Substitutions in a minibinder against a flavin reductase domain protein

The target is the flavin reductase domain FMN-binding protein of Cellulomonas flavigena.

Target sequence: MPRPSEARLTLPRPDVPGWAGSPGTGAGLRDVMRGFATGVCLATTYRDRQGDRQHDVLTVNSLTSLSLDPPLVAVSLRRDSAFLEDLKDSGAWAVSILAGGDSDVARSCARGRAARRDLVHELPASPGSATGALVMHGSSWLECVTWASFDVGDHVLVVGEVVALNERGEDQALVFLHSRFHAVE

Starting binder sequence: MDLLDLSDKQYDEGEKFMKENPEKLAPYKVDIDVFYFNSLEAYGLYGDDLEKVIEYLEKKKEEYERLQR

Structure prediction before any mutation:
């Protein structure tokens, strides 16, 4: 199936009453979104350099489902992300949905690139059979190949076609809310 | 958007800032995650302007304490 063209829709922009510009630099939108409880995932990808596969991992809470047929999900990544650069090179990635007991790994994989690269070799994870991207043992996970990407301001929305998956049995979910990790049944 | 939506450099610099100012930031360690994420966010907003960082952290400490009541 051909990939859709990367195109930005031109939509009308109404002149909203009372709008005076940004809703507040950094604080306004972040403050509102901090109250929007989310699940937590580890996103994984790799880059092959001279026959050497270099993995990376990043804690994300932007996973969203888009379509069942074809099976599509998306994550939102900063345009200047080193993780995104690797993902663009391979076109292969995975997401592992974290359980309530996983707050330590979630915290550790949210750090900067160097820290993530140091710990990625110690994760209880294996290359997925479809893509080679790491998947966490015992988790629900999705292996993805990039289907499309869209520049959306200072981020890139990366759409992946799910090519393999695993469903973990029922367990507590890891939730991020008000800058804290919570285990929620 | 990632948890804090900070660049790798901002994470590294923010952690360094926190390690270099332990006594000034100690009053705001009300919870390990709340302190960590709010301190990185404050650094992302204000850089090493400690007065503005502390003002931000005071606000977040009050919010945290209200949630605990």
């Amino acid at each position: 199936m051909p990939r859709p063209s990367e195109a930005r829709l031109t939509l009308p922009r109404p002149d909203v009453p009372g709008w005076a510009g940004s809703p507040g630099t950094g604080a306004g939108l972040r403050d509102v979104m901090r109250g929007f409880a989310t699940g937590v995932c580890l996103a994984t990808t790799y880059r092959d350099r001279q026959g050497d596969r270099q993995h990376d991992v990043l804690t994300v809470n932007s996973l969203t489902s888009l379509s069942l047929d074809p099976p599509l999900v998306a994550v939102s990544l900063r345009r200047d992300s080193a993780f995104l650069e690797d993902l663009k090179d391979s076109g292969a990635w995975a997401v592992s949905i974290l359980a309530g007991g996983d707050s330590d790994v979630a915290r550790s994989c949210a750090r900067g690139r160097a820290a993530r690269r140091d710990l990625v070799h110690e994760l209880p994870a294996s290359p997925g059979s479809a893509t080679g991207a790491l998947v966490m043992h015992g988790s629900s996970w999705l292996e993805c190949v990039t289907w499309a990407s869209f520049d959306v301001g200072d981020h890139v929305l990366v759409v992946g076609e799910v090519v393999a998956l695993n469903e973990r049995g029922e367990d507590q979910a890891l939730v991020f809310l008000h800058s804290r990790f919570h285990a929620v049944e | 958007m990632d948890l804090l939506d900070l660049s790798d450099k901002q994470y590294d610099e923010g952690e360094k800032f926190m390690k270099e100012n332990p006594e000034k930031l100690a009053p705001y360690k009300v919870d390990i995650d709340v302190f960590y994420f709010n301190s990185l966010e404050a650094y992302g907003l204000y850089g090493d302007d400690l007065e503005k960082v502390i003002e931000y952290l005071e606000k977040k400490k009050e919010e945290y304490e209200r949630l605990q009541r």

All structures and outcomes here are computed predictions of the binding interface, not measurements.

The starting binder serves as the reference for the first mutant, L3→I + E15→K + F37→Y. Binder L3 rests against target T59, N61, F176 and F181, E15 pairs with target R111, and F37 lies against target F176, S179 and F181. Judged against the reference, the mutant's predicted hold is looser. Both I3 and Y37 lose touch with F181, and K15 puts a positive charge beside R111. Lost packing and repulsion could each contribute.

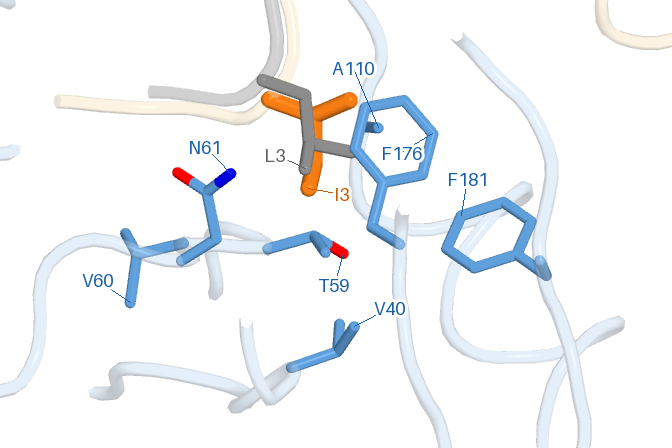
L3→I near target T59, N61, F176 and F181, with the old side chain gray, the new one orange and target residues blue. In every panel, a dashed line is a polar contact in that particular model; the text counts only contacts that most of the models share.

D5→G removes a binder loop side chain that forms salt bridges with target R30 and R78 and hydrogen-bonds to H155. The modelled mutant seems to bind about as strongly as the reference and is not kept. G5 retains only a backbone hydrogen bond to R78. The acid may add little because it also lies near target D154.

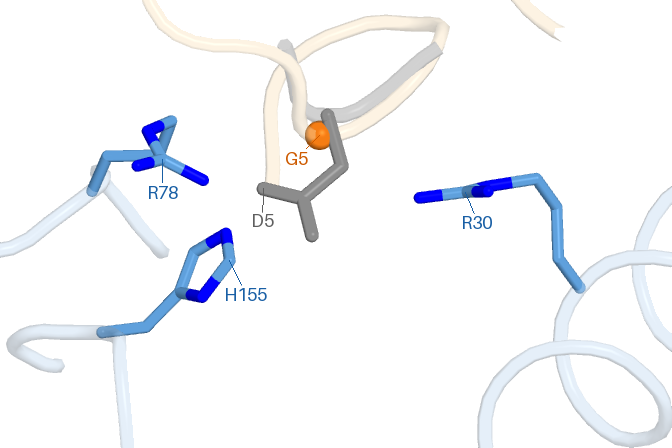
D5→G with target R30, R78 and H155.

In L3→V + V34→P + Q68→E, the leucine is substituted together with binder V34, which packs against target R180, and Q68, which grazes it. Predicted binding is impaired. V3 reaches only F176, and neighboring binder L4 and D5 lose bonds to target R30. P34 touches target S179 and R180, while E68 stays peripheral. The shorter valine or a proline within a helix could be responsible.

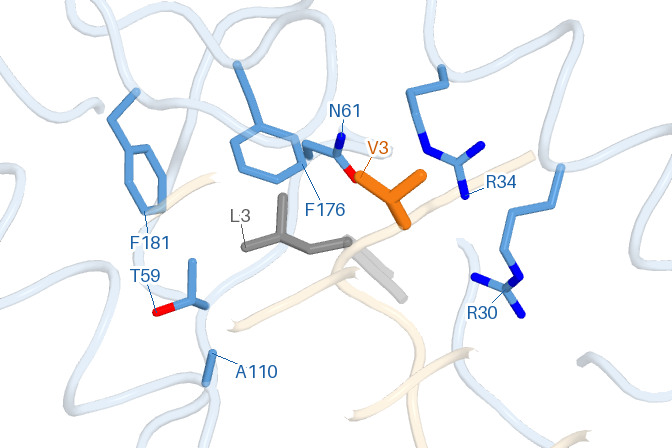
L3→V with target T59, N61, F176 and F181.

M1→K alters the binder's first residue, which only brushes target L29, N61, S62, S76 and H155. Predicted affinity holds, and the reference stays. K1 lies against H155 and makes backbone hydrogen bonds with N61, S62 and S76. These need no lysine side chain and bring no evident gain.

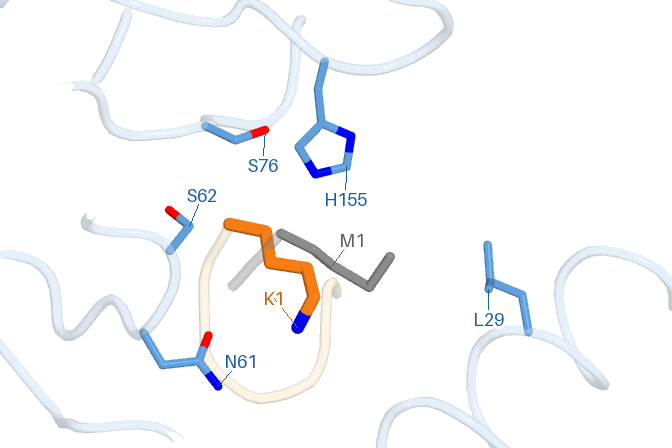
M1→K with target N61, S62, S76 and H155.

Y36→N replaces a tyrosine in the binder's third helix that makes only glancing contact with target R111. Predicted binding moves sharply downward, and no reliable bound arrangement emerges. So faint a contact does not explain this, though the ring may support the binder's fold, and asparagine is a poor helix former.

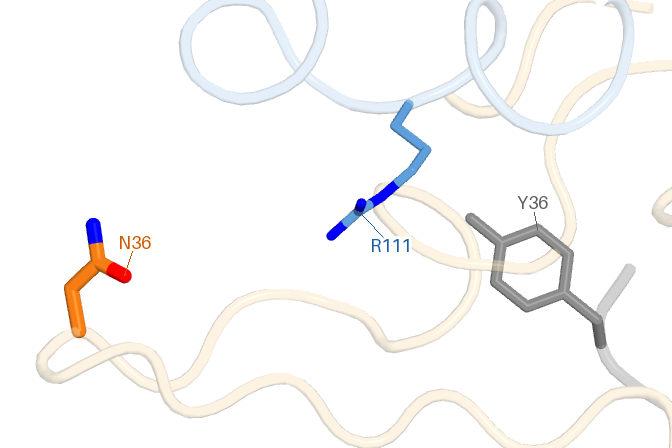
Y36→N, overlaid on the reference pose, with target R111.

L3→R + Y11→H + D31→T changes the loop leucine, binder Y11, which sits against target A110 and R111, and binder D31, which pairs with target R180. The predicted verdict is severe impairment, and the binder cannot be placed with confidence. An added arginine and a lost acid plausibly suit this arginine-rich surface poorly, but the substitutions cannot be judged separately.

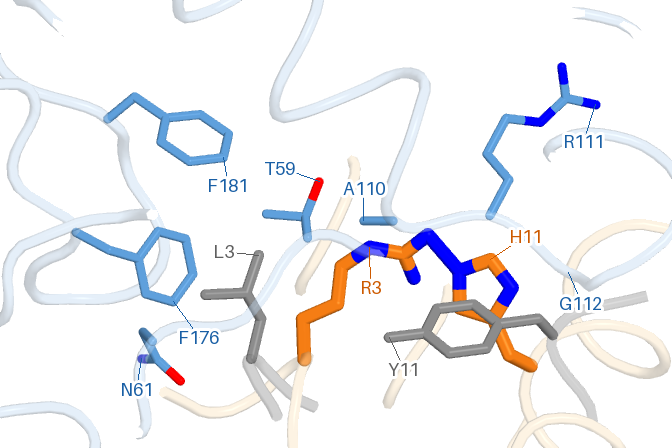
L3→R and Y11→H, overlaid on the reference pose, with target T59, N61, A110, R111 and F176.

V34→F enlarges the third-helix residue that lies against target R180. The predicted hold is firmer, and this mutant becomes the reference. F34 still meets R180, probably offering a broader face, since aromatic rings pack well along arginine. Binder Y11, I32 and D33 also gain contacts with target G112, R107 and F181, respectively.

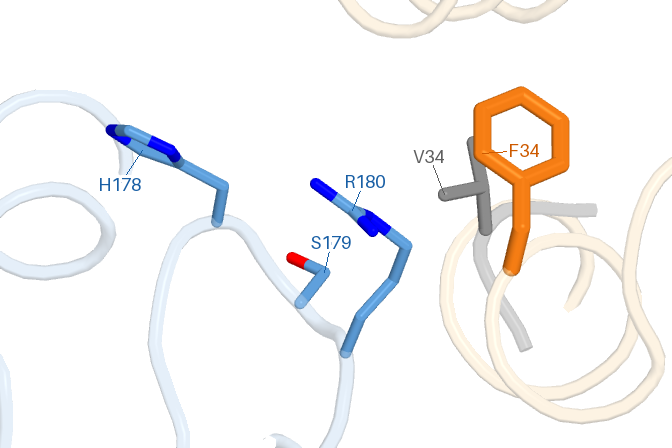
V34→F with target H178, S179 and R180.

D2→A trims a binder loop residue that only skims target N61, S76, L77, R78 and H155. The modelled mutant appears to bind about as strongly as the reference, which is retained. A2 settles against target L58, while binder D5 loses its salt bridge to target R30. Small gains and losses may cancel.

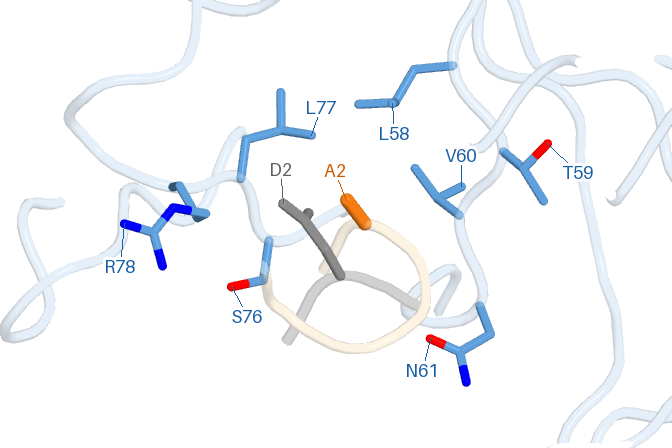
D2→A with target L58, N61, S76 and R78.

Y64→W exchanges a ring in the binder's fourth helix that rests on target R180. Binding is predicted to be impaired. W64 keeps that contact, but binder D33 loses target F181 and binder F37 loses target R107. The bulkier ring may shift the third helix.

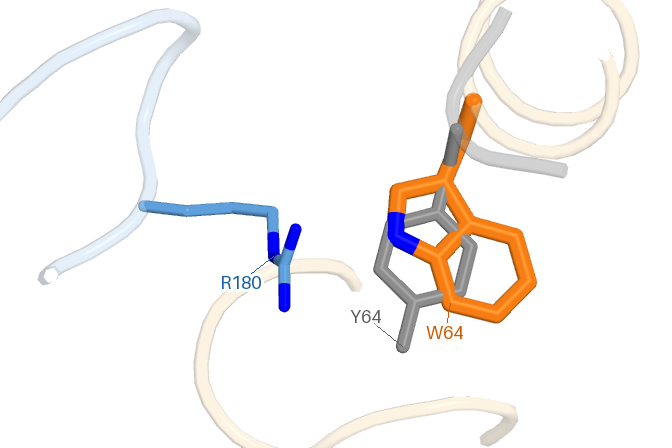
Y64→W with target R180.

M1→Q replaces the binder's terminal methionine, which in this reference touches target M33. Predicted affinity decreases. Q1 trades that contact for backbone hydrogen bonds with target N61, S62 and S76, and the salt bridge from binder D5 to target R30 disappears. Lysine made similar backbone bonds without penalty in the earlier reference, so the cause is unclear.

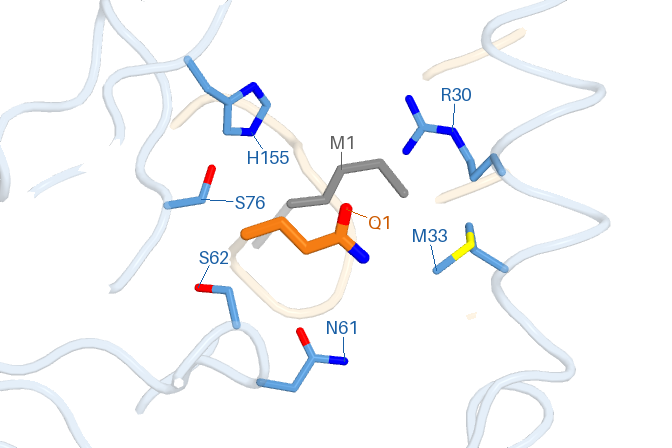
M1→Q with target M33, N61, S62 and S76.

D5→I + I32→Y + D33→Y acts on binder D5, paired with target R30 and R78, and on I32 and D33, which both meet target R107, the latter through a salt bridge. Predicted binding turns steeply downward, with no dependable pose. Glycine was tolerated at position 5, so added bulk at one or more of these sites is a likelier cause than losing that acid alone.

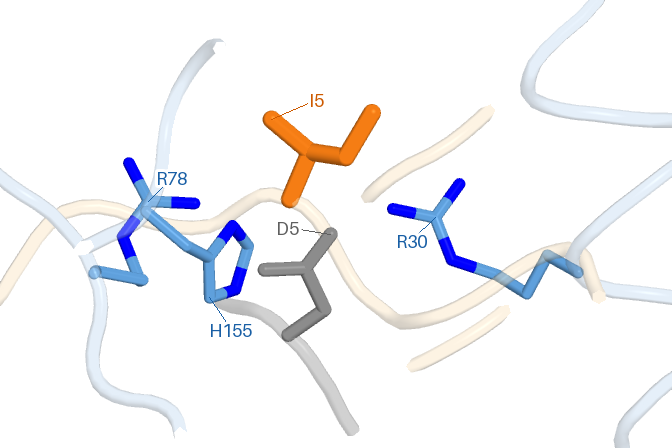
D5→I, overlaid on the reference pose, with target R30, R78 and H155.

D33→M changes only the binder aspartate that pairs with target R107 and touches F181. The prediction is a large impairment. The methionine packs against target S103, R107 and F181, but the salt bridge is gone and binder I32 loses R107. A long, nonpolar side chain seems to fit this partly polar site badly.

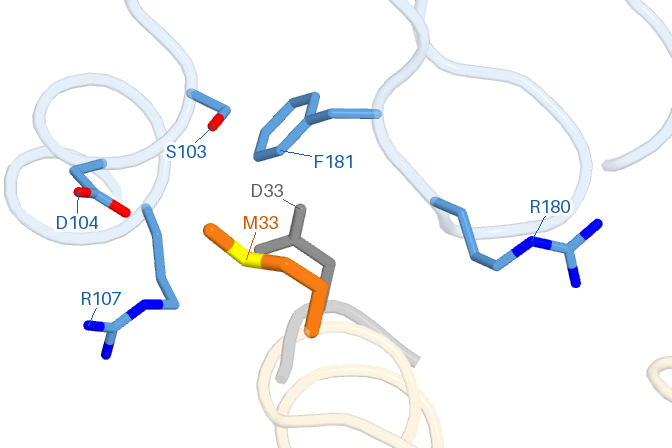
D33→M with target S103, R107 and F181.

D5→G is now made in the F34 reference, where the aspartate still bonds with target R30, R78 and H155. The predicted hold is neither firmer nor looser, so D5 stays. Again only the backbone bond to R78 survives, which suggests that this side chain is dispensable.

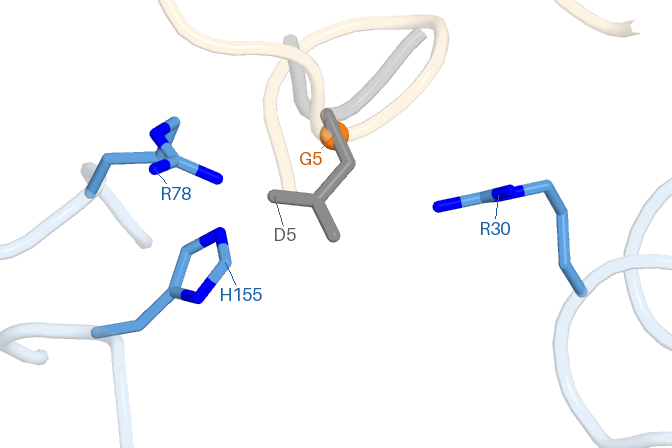
D5→G with target R30, R78 and H155.

I32→G + D33→E + Q68→L substitutes binder I32 and D33, both against target R107, and Q68, at the fringe of target R180. The modelled mutant seems to bind less strongly than the reference. E33 keeps the salt bridge and hydrogen-bonds to the backbone of target F181, but G32 and L68 make no lasting contact. Glycine may cost packing and helix stability, or glutamate may be too long.

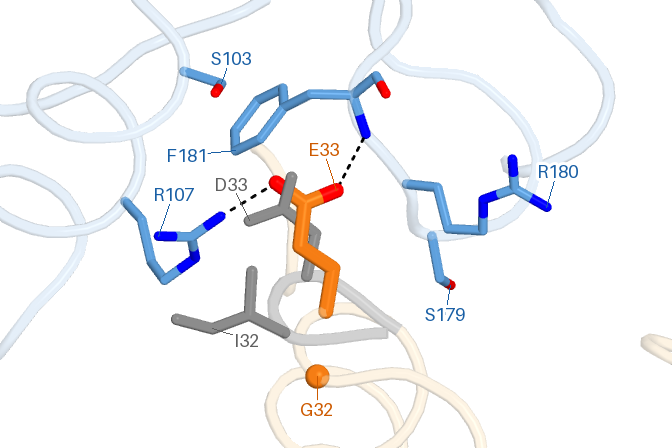
D33→E and I32→G with target R107, R180 and F181.

D5→S + D8→S + L45→V shortens or neutralizes binder D5, D8 and L45. Besides the D5 bonds to target R30 and R78, D8 pairs with target R116 and hydrogen-bonds to the R113 backbone, while L45 grazes target A27. Predicted binding is greatly impaired. The serines hardly reach R78 and R113, and V45 has no stable contact. Since D5 alone appears dispensable, D8 is the leading suspect, though it is not isolated.

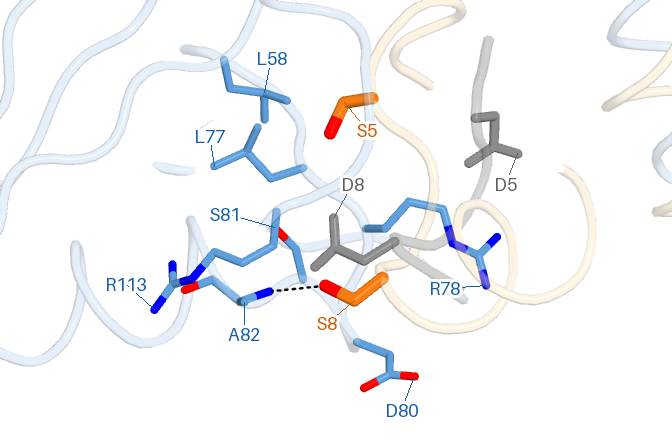
D8→S and D5→S with target R78, D80 and R113.

Y36→N is made in the present reference, where the tyrosine lies against target R107 and hydrogen-bonds to the backbone of A110. Predicted affinity drops steeply, again without a trustworthy pose. Asparagine is probably too short to make these contacts, and the matching result in the starting binder points to a structural role as well.

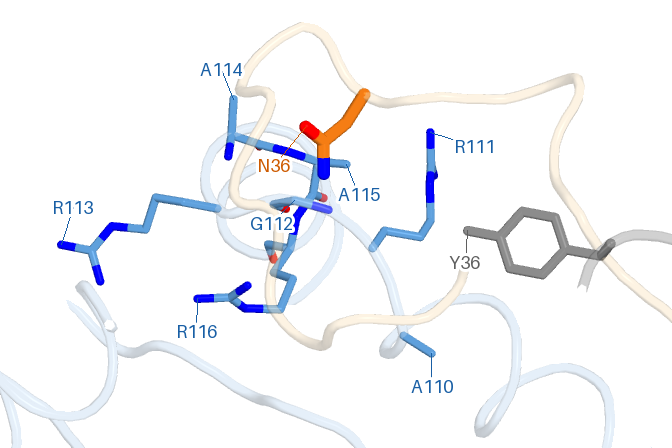
Y36→N, overlaid on the reference pose, with target A110, R111 and G112.

I32→M + F37→E + L45→R alters binder I32, against target R107, F37, against target R107, F176, S179 and F181, and L45, near target A27. The predicted direction is strongly downward, and no convincing complex forms. Putting a charge where a ring met target aromatics is the likeliest cause, although the other substitutions may contribute.

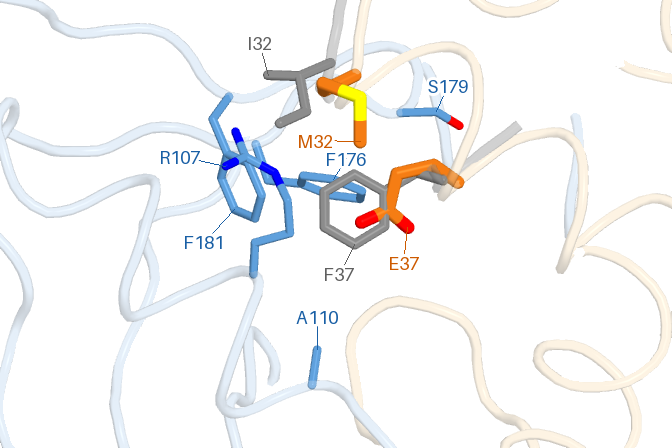
F37→E and I32→M with target R107, F176, S179 and F181.

D2→N + A26→K + D33→S changes binder D2, loosely near target N61 and S76, A26, which has no persistent target contact, and D33, paired with target R107. The predicted verdict is improvement, and this mutant becomes the reference. N2 packs against target V60 and hydrogen-bonds to the backbones of N61, S62 and S76 and to the S62 side chain. S33 gives up the salt bridge but touches target R180 and F181 and bonds to the latter's backbone, while K26 stays clear of the target. The amide's donor group and the serine's compactness may both help, but neither is tested alone.

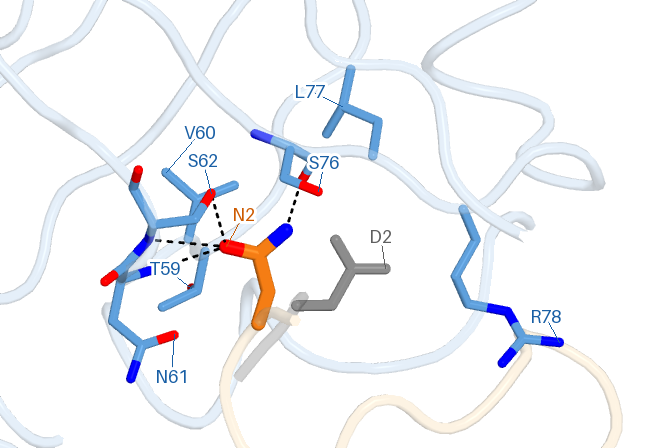
D2→N with target V60, N61, S62 and S76.

The best design therefore carries D2→N + A26→K + D33→S + V34→F. Its modelled interface is confident, and it is predicted to bind far better than the starting binder.

Final binder sequence: MNLLDLSDKQYDEGEKFMKENPEKLKPYKVDISFFYFNSLEAYGLYGDDLEKVIEYLEKKKEEYERLQR

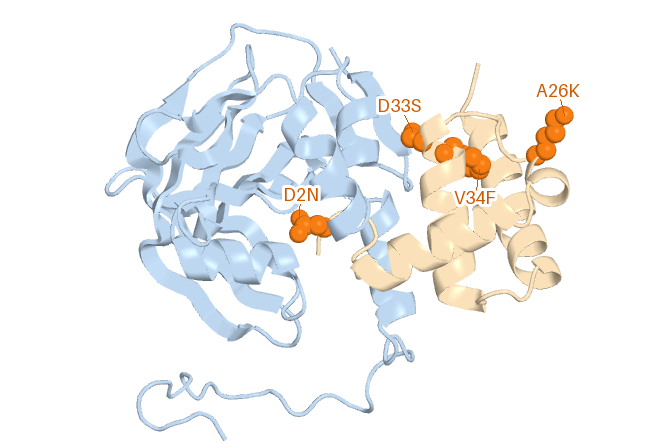
The final complex, with the target pale blue, the binder pale orange and the substituted side chains as orange spheres.

For this target, the predictions favor aromatic residues along the binder's third helix: F34 against target R180, Y36 by target R107, and F37 on target F176 and F181. Position 64 does better with tyrosine than tryptophan. Position 33 appears to suit a small polar residue, either aspartate or serine, so its salt bridge is optional.

Near the binder's N-terminus, the predictions favor N2 bonding to the target backbone and L3 against target T59, N61 and F176. Binder D8, Y11 and E15 complement the target stretch from A110 to R116, whereas the acid at position 5 can be spared. Support for these positions comes mostly from combined mutants, except at 5. The predictions argue most clearly against asparagine at 36 and methionine at 33, and more tentatively against charge at 3 or 37, glycine at 32, and positive side chains facing the target's arginines.